The target is a cystatin domain-containing protein from Trichinellida, possibly a single domain of it: MSTVMCGGTSGERKPSDDEVELALKVKSDVESQLNRTFNTFKPTGVRTQVVAGVNYFFKVMVGDNEFVHLRVHRTLQRDVQLHGVQHGKKQEDELTYF

The starting antibody Fv is: VH: EVQLVESGGGLVQPKGSLKLSCAASGFTFSDAWLNWVRQAPGKGLEWVARIYRWKGTLVTYYADSVKDRFTISRDDSQSMLYLQMNNLKTEDTAMYYCVRDPGDYWGQGTSVTVSS VL: DIQMTQSPASLSASVGETVTITCRASGNIAVDLAWFQQKQGKSPQLLVYNAIMLMDGVPSRFSGSGSGTQYSLKINSLQPEDFGSYYCQHHGERSATFGGGTKLEIK

Co-folded model of the target and the binder:
């Protein structure tokens, strides 16, 4: 995968420990939006997009071959905002820029 | 206008203690991630500690070189950041800066000298 | 903690030249990298955040690049005001370690 893109996008990779911590910050928002409680909430994939801040696209395991895809925006001032949720995903479903 | 003003530096003997303060103004202090960064004379920058609030809970992180000796804290009602430094060593001698994340504003620094 | 290895430690260049400073992280830091300039006797100033984003007021002759573990700051057409020290910093969610710095001197 090329290391530099116009707009600062990247291919899917394993999240860093920092990115896992950031994803966990929106867990309660995801639960509220989906009206579900997750006993498993494990980010297993991430893509990033640099804007006026960073857009994160997470692949998050929430059960046995059950995933959600999240769009999370981190502002320069460290606000972390859930901007989108795609549920009903499986491990093999590709993480897209949605 | 954003301002960060450090105070409390001085000369202290090894194994002594010192508490640094940073008075902040011009921004919503309770929303900010705050850091202490130090610079020994003639040396590079070294991050020391960070503190922020997430949904009512304070979160702190420390550099390995200061862990268990230094404590970062904040008082949001007074817009004050603190660094309690215990068991000081000569290698802690530095200018100490109060820094708002992501580093867009720095104070002028307060000087700490640890010497026998 | 992530270790940041910055090179070169010092660099001599003439006005008008183009220089590149590099940082290598001990693990993937995604794009959580900032570049700072420090002039003698002054507090550091943020130039670049999130690896490639220039702060307002920073001249376009500065550019950041990189991903993963390898990052660079490029300064095209050096001006007299560009001489000083430069630092990279990993600015992740937990630690915020700096590289060792690069002193940029006039040749």
């Amino acid at each position: 995968m090329s290391t530099v893109m116009c707009g600062g996008t990247s291919g899917e990779r394993k999240p860093s420990d920092d990115e896992v911590e950031l994803a966990l910050k929106v867990k309660s928002d995801v639960e509220s939006q989906l009206n579900r409680t997750f006993n498993t909430f494990k980010p297993t994939g991430v893509r990033t997009q640099v804007v006026a801040g960073v857009n994160y696209f997470f692949k998050v395991m929430v059960g046995d071959n059950e995933f959600v895809h999240l769009r999370v925006h981190r502002t320069l001032q460290r606000d972390v905002q859930l901007h989108g949720v795609q549920h009903g995903k499986k491990q093999e479903d590709e993480l897209t820029y949605f | 206008e954003v301002q960060l003003v450090e105070s409390g530096g001085g000369l202290v003997q090894p194994k002594g203690s010192l508490k640094l303060s940073c008075a902040a103004s011009g921004f919503t202090f309770s929303d900010a991630w705050l850091n202490w960064v130090r610079q020994a004379p003639g040396k590079g920058l070294e991050w020391v500690a960070r503190i922020y609030r997430w949904k009512g809970t304070l979160v702190t992180y420390y550099a390995d070189s200061v862990k268990d000796r230094f404590t970062i804290s904040r008082d949001d009602s007074q817009s004050m950041l603190y660094l309690q430094m215990n068991n000081l060593k000569t290698e802690d001698t530095a200018m100490y800066y109060c820094v708002r994340d992501p580093g867009d504003y720095w104070g002028q620094g307060t000087s700490v000298t640890v010497s026998s | 903690d992530i270790q940041m290895t910055q090179s070169p430690a010092s660099l001599s260049a003439s006005v008008g030249e183009t220089v590149t400073i590099t940082c290598r992280a001990s693990g993937n830091i995604a794009v959580d990298l900032a570049w700072f300039q420090q002039k003698q006797g002054k507090s550091p100033q943020l130039l670049v955040y999130n690896a490639i984003m220039l702060m307002d007021g920073v001249p376009s002759r500065f550019s950041g690049s990189g991903s993963g573990t390898q990052y660079s700051l490029k300064i095209n057409s050096l001006q007299p005001e560009d001489f000083g020290s430069y630092y990279c910093q990993h600015h992740g969610e937990r630690s915020a370690t700096f590289g060792g710095g690069t002193k940029l001197e006039i040749k």

All structures and binding outcomes described here are computed predictions, and none has been measured experimentally.

The first variant, H:P102W, replaces a CDR-H3 proline that rests against target Leu76 (numbering is sequential along each chain; H: and L: mark the heavy and light chains, and target residues have no prefix). It comes out behind its parent, the best design so far, in the prediction. The complex has no reliable pose, perhaps because the indole is too large for this space.

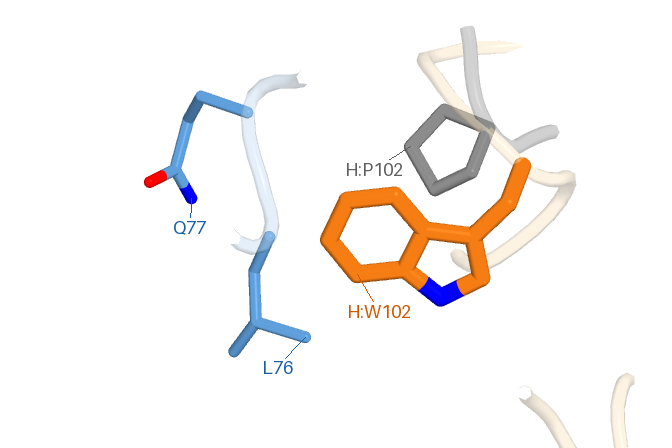
H:P102W is shown near Leu76 and Gln77, with the old side chain gray, the new one orange and target residues blue. Here and below, any dashes link polar atoms that lie close in one sampled model; only those that persist from model to model count as bonds in the text.

L:I52V shortens a CDR-L2 side chain that lies against Val50. The modelled interaction is essentially unchanged, and the parent is kept. Valine still reaches Val50, while L:Met53 gains contact with Val51, so the extra methyl group of isoleucine seems dispensable.

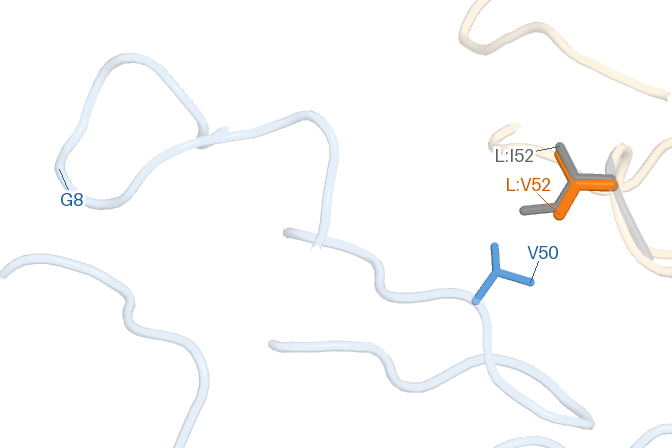
L:I52V is shown with Gly8 and Val50.

In CDR-L1, L:D32N neutralizes an aspartate that forms a salt bridge with Arg74 but also lies close to Asp18. The mutation is expected to enhance affinity, and this variant becomes the parent. L:Asn32 hydrogen-bonds to Tyr56 and Arg74. Elsewhere, L:His91 trades a backbone hydrogen bond to Arg78 for a side-chain one, and L:Arg94 loses its salt bridge with Asp18. The amide probably relieves repulsion from Asp18 while still engaging Arg74.

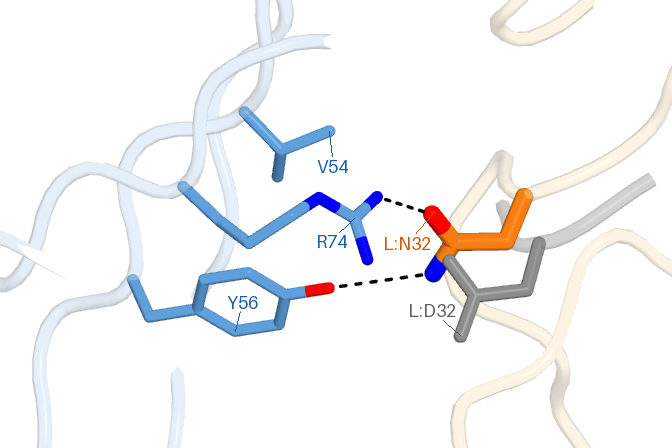
L:D32N is shown with Val54, Tyr56 and Arg74.

L:N50Y+L:H91G alters an asparagine that grazes Val50, Ala52, Gly53, Val54 and Arg74, and a histidine that lies against Arg78 and hydrogen-bonds to it. The modelled interaction gets weaker. L:Tyr50 contacts Gly53, Val54 and Leu76 and bonds to the Thr75 backbone, whereas L:Gly91 hardly reaches Arg78. The loss at Arg78 may outweigh the tyrosine's new contacts, although neither mutation is tested alone.

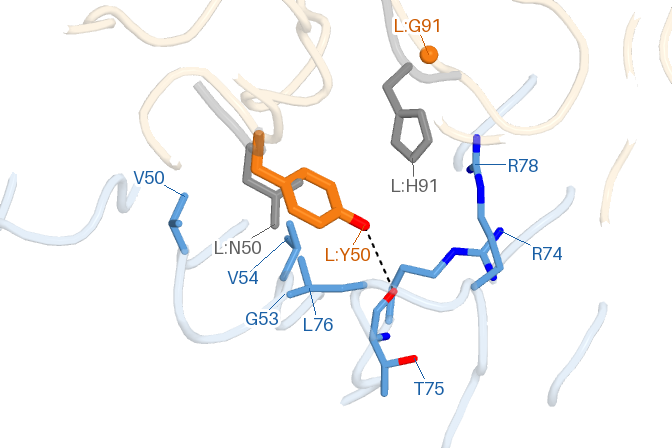
L:N50Y+L:H91G is shown with Gly53, Val54, Thr75, Leu76 and Arg78.

In L:N28L+L:E93D, the original asparagine touches Arg13, while the glutamate has a backbone hydrogen bond to Asp18 and salt bridges with Lys25, Arg74 and Arg78. This variant falls far behind in the prediction and cannot be placed with confidence. A shorter acid may fail to reach those basic residues, but the leucine could also contribute.

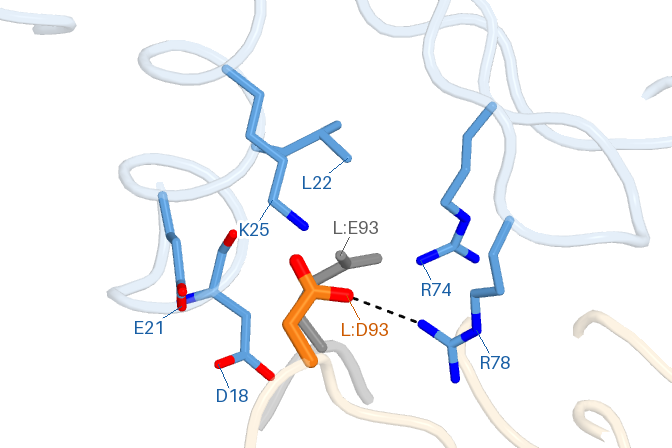
L:E93D is shown among Asp18, Lys25, Arg74 and Arg78.

H:D101Y+L:E93Y replaces the same glutamate together with the CDR-H3 aspartate that forms a salt bridge with Arg78. The pair is expected to reduce affinity. No dependable pose emerges, plausibly because Arg78 loses its acidic partners on both chains at once.

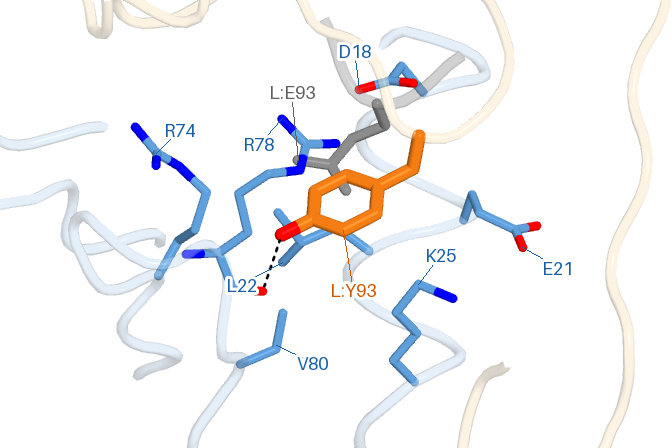
L:E93Y is shown with Asp18, Lys25, Arg74, Arg78 and Val80.

L:M53R+L:H91N changes a methionine that only brushes Val51 and the histidine bonded to Arg78. The modelled interaction gets stronger, and both mutations are carried forward. L:Arg53 lies along Val50 and hydrogen-bonds to the Val51 backbone, while L:Asn91 preserves a bond to Arg78. L:Val31 also gains contact with Val54, though H:Lys55 loses its bond to Ser28. Arginine may suit this patch because its aliphatic stem can cover a valine while its tip reaches the backbone, but the gain cannot be assigned to either mutation.

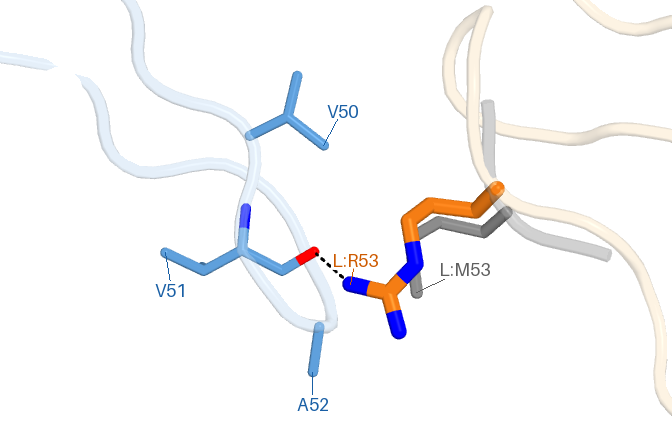
L:M53R is shown beside Val50, Val51 and Ala52.

H:D101P exchanges the aspartate that sits against Arg78 and pairs with its charge. Predicted affinity drops sharply, and the binding geometry becomes uncertain. Proline cannot form the salt bridge, and its ring may also distort CDR-H3.

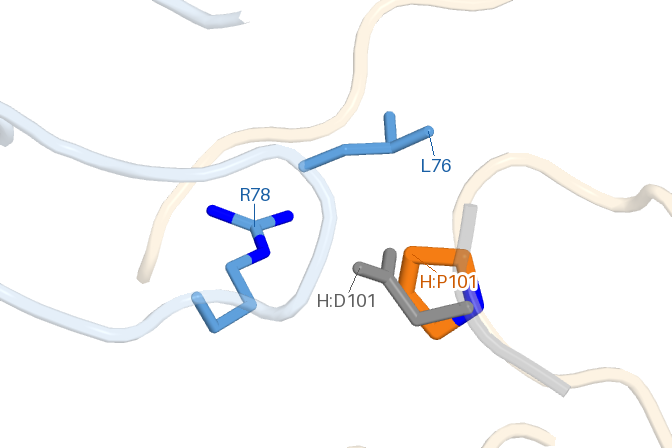
H:D101P is overlaid on the parent's pose beside Leu76 and Arg78.

L:E93Y is next made alone, at a glutamate that now contacts Asp18, pairs with Lys25 and lies near the like-charged Glu21. The variant comes out behind in the prediction. Tyrosine retains the backbone bond to Asp18, bonds to the Arg78 backbone and spreads across Leu22, Lys25, Arg74 and Val80. Heavy-chain contacts form with Lys25, Asp29 and Val80, while packing is lost at Val54, Leu76 and Arg78. Broader contact apparently does not compensate for these losses and the missing Lys25 salt bridge.

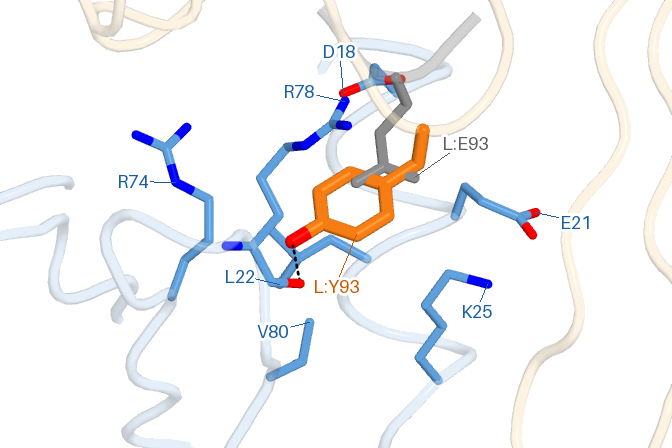
L:E93Y is shown among Asp18, Leu22, Lys25, Arg78 and Val80.

H:P102Y puts tyrosine in place of the proline against Leu76. The modelled interaction becomes much weaker, with no trustworthy pose. Together with the tryptophan result, this suggests that the site needs a compact residue or the backbone shape that proline imposes.

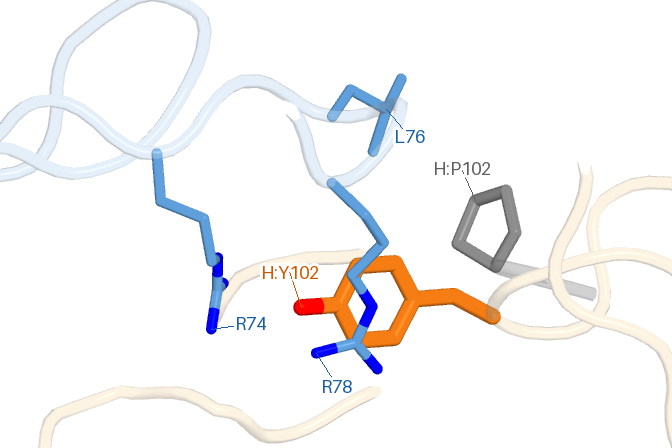
H:P102Y is overlaid on the parent's pose near Arg74, Leu76 and Arg78.

L:A30G removes a CDR-L1 methyl group from a residue in marginal contact with Arg13, Glu19 and Thr48. The variant comes out far ahead in the prediction and becomes the parent. Glycine itself only skims Arg13 and Glu19, but hydrogen bonds appear from L:Asn32 to Asp18, L:Asn50 to Arg74 and H:Lys55 to Ser28. Others disappear, from H:Tyr52 to Lys25, H:Tyr61 to Glu21 and L:Asn28 to Arg13. The local contacts do not explain so large a gain; glycine may let the loop settle in a way that helps its neighbours.

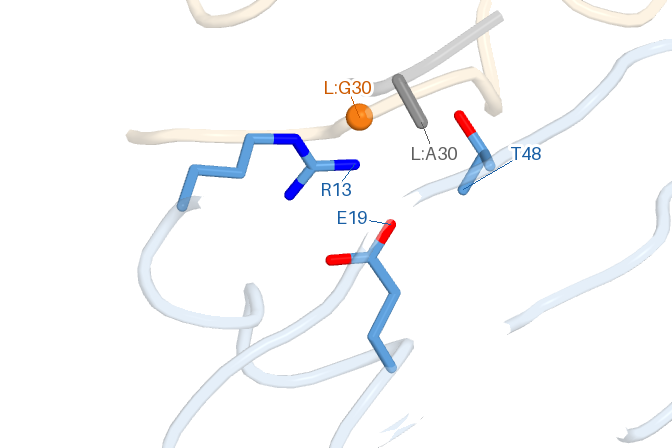
L:A30G is shown with Arg13, Glu19 and Thr48.

L:R53F+L:H90Y replaces the arginine that engages Val50 and the Val51 backbone, along with a histidine bonded to Asp18. Affinity is expected to fall. L:Phe53 touches both valines but cannot bond to the backbone, while L:Tyr90 keeps a bond to Asp18 and L:Glu93 regains a salt bridge with Arg78. The missing backbone bond is a plausible cause, although the added bulk of L:Tyr90 cannot be excluded.

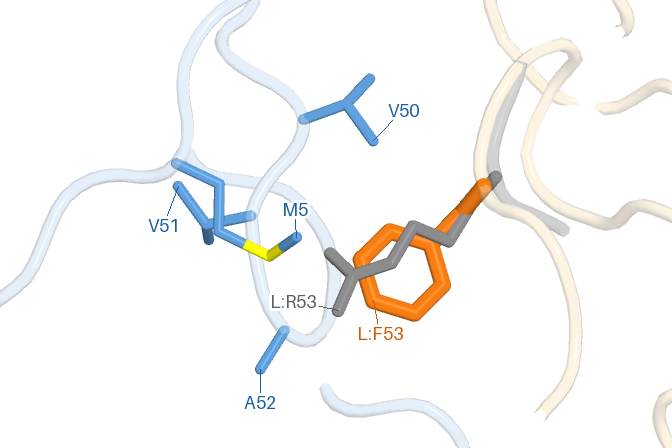
L:R53F is shown with Met5, Val50, Val51 and Ala52.

H:D101R reverses the charge of the aspartate paired with Arg78. The prediction puts this variant far behind and yields no settled pose. Repulsion between the arginines is likely, and the loss of the carboxylate is common to every substitution tried here.

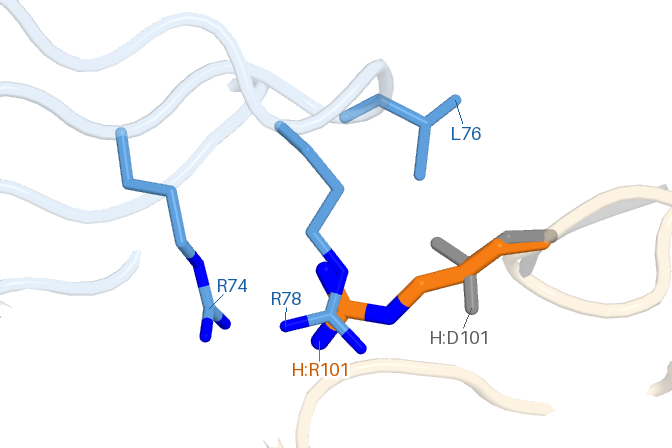
H:D101R is overlaid on the parent's pose with Arg74, Leu76 and Arg78.

L:G30Q+L:G92E adds side chains to the glycine near Arg13 and Glu19 and to the CDR-L3 glycine whose backbone bonds to Arg78. The modelled interaction weakens greatly, and the new contacts cannot be assigned reliably. Either position may need the small size or backbone freedom of glycine.

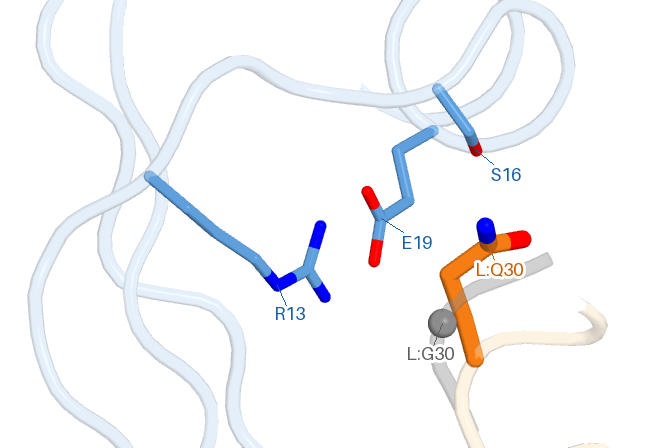
L:G30Q is shown near Arg13, Ser16 and Glu19.

L:R53N+L:N91I changes the arginine at Val50 and Val51 and the asparagine that holds Arg78 through both backbone and side chain. A large reduction in affinity is expected, and the pose is unresolved. L:Asn53 may be too short to reach the Val51 backbone, and isoleucine has no polar group for Arg78, but their effects cannot be separated.

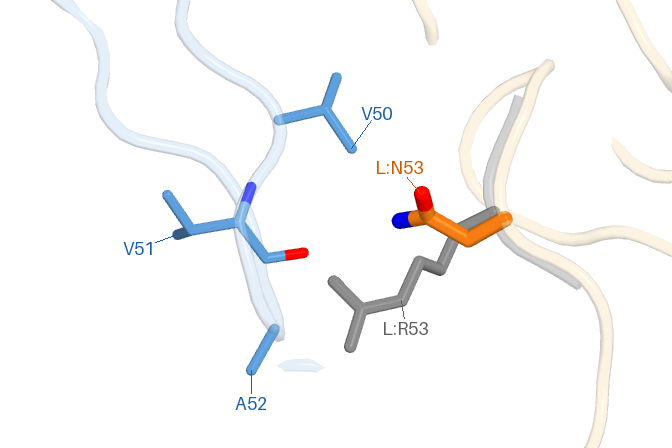
L:R53N is overlaid on the parent's pose beside Val50, Val51 and Ala52.

L:G30A+L:N32D restores the starting residues at the glycine near Arg13 and Glu19 and the asparagine bonded to Asp18 and Arg74. This variant comes out far behind in the prediction. Alanine makes the same faint contacts as glycine, while L:Asp32 recovers the Arg74 salt bridge but has no bond to Asp18. L:His90 also lets go of Asp18, although H:Tyr61 regains Glu21. The result agrees with the earlier single mutations and suggests that an acid beside Asp18 costs more than its salt bridge returns.

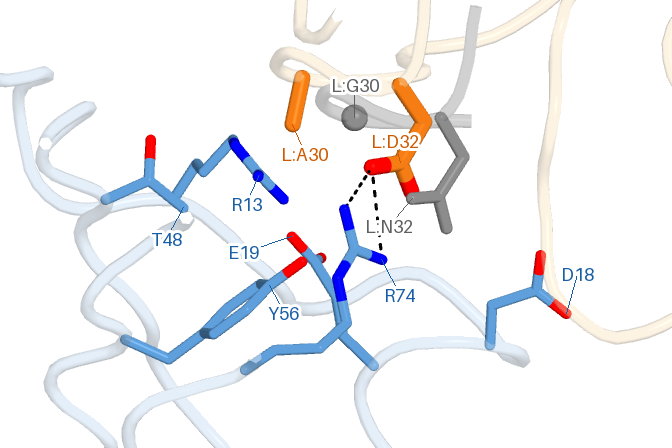
L:G30A+L:N32D is shown with Arg13, Asp18, Glu19 and Arg74.

In CDR-H2, H:K55D reverses the charge of a lysine hydrogen-bonded to Ser28. The modelled interaction gets much weaker. Aspartate finds no stable target contact, and L:Asn32 loses its bond to Asp18. Since an earlier variant advanced despite losing the Ser28 bond, the negative charge may matter more, perhaps through repulsion from Asp29.

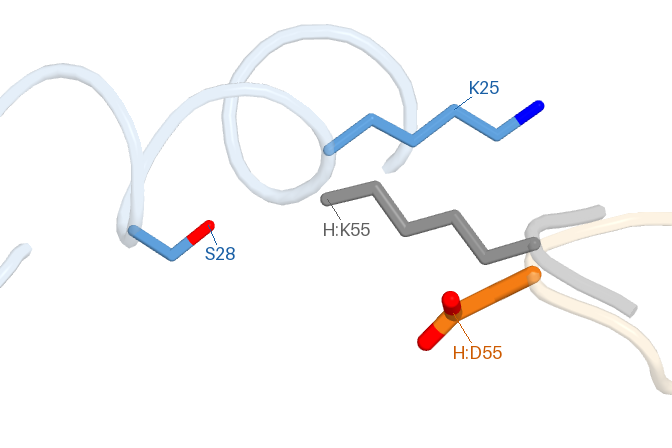
H:K55D is shown with Lys25 and Ser28.

The best design overall is L:A30G+L:D32N+L:M53R+L:H91N, which comes out far ahead of the start in the prediction and has a confidently modelled interface. Its sequence is: VH: EVQLVESGGGLVQPKGSLKLSCAASGFTFSDAWLNWVRQAPGKGLEWVARIYRWKGTLVTYYADSVKDRFTISRDDSQSMLYLQMNNLKTEDTAMYYCVRDPGDYWGQGTSVTVSS VL: DIQMTQSPASLSASVGETVTITCRASGNIGVNLAWFQQKQGKSPQLLVYNAIRLMDGVPSRFSGSGSGTQYSLKINSLQPEDFGSYYCQHNGERSATFGGGTKLEIK

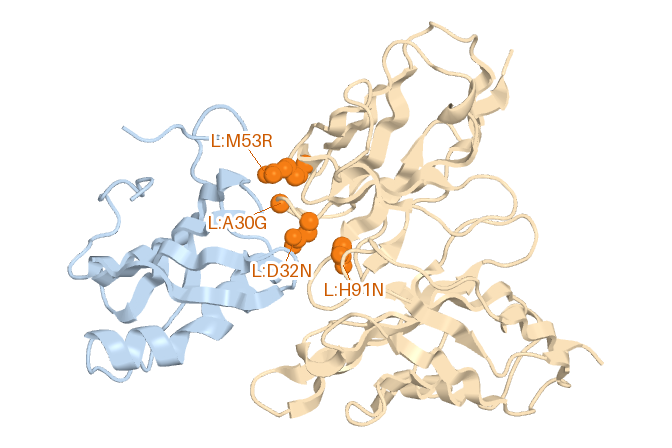
The final complex is shown with the target pale blue, the binder pale orange and the side chains that differ from the start as orange spheres.

Against this target, the predictions favor a binder that surrounds Arg78 with an acid at H:Asp101, a hydrogen-bonding side chain at L:Asn91 and the backbone of L:Gly92. Between Asp18 and Arg74 they prefer the neutral amide of L:Asn32, with L:Gly30 nearby in the loop. Along the helix bearing Lys25 and Ser28, they favor the long, charged side chains of L:Glu93 and H:Lys55. Leu76 is best met by the compact H:Pro102, and Val50 accepts either L:Ile52 or L:Val52. L:Arg53 appears to suit Val50 and the Val51 backbone, although the evidence for it, as for L:Asn91 and L:Gly92, comes only from paired mutations. The predictions disfavor aromatic replacements for H:Pro102 or L:Glu93, acids in place of L:Asn32 or H:Lys55, a side chain on L:Gly30, and changes that deprive Arg78 of its polar partners.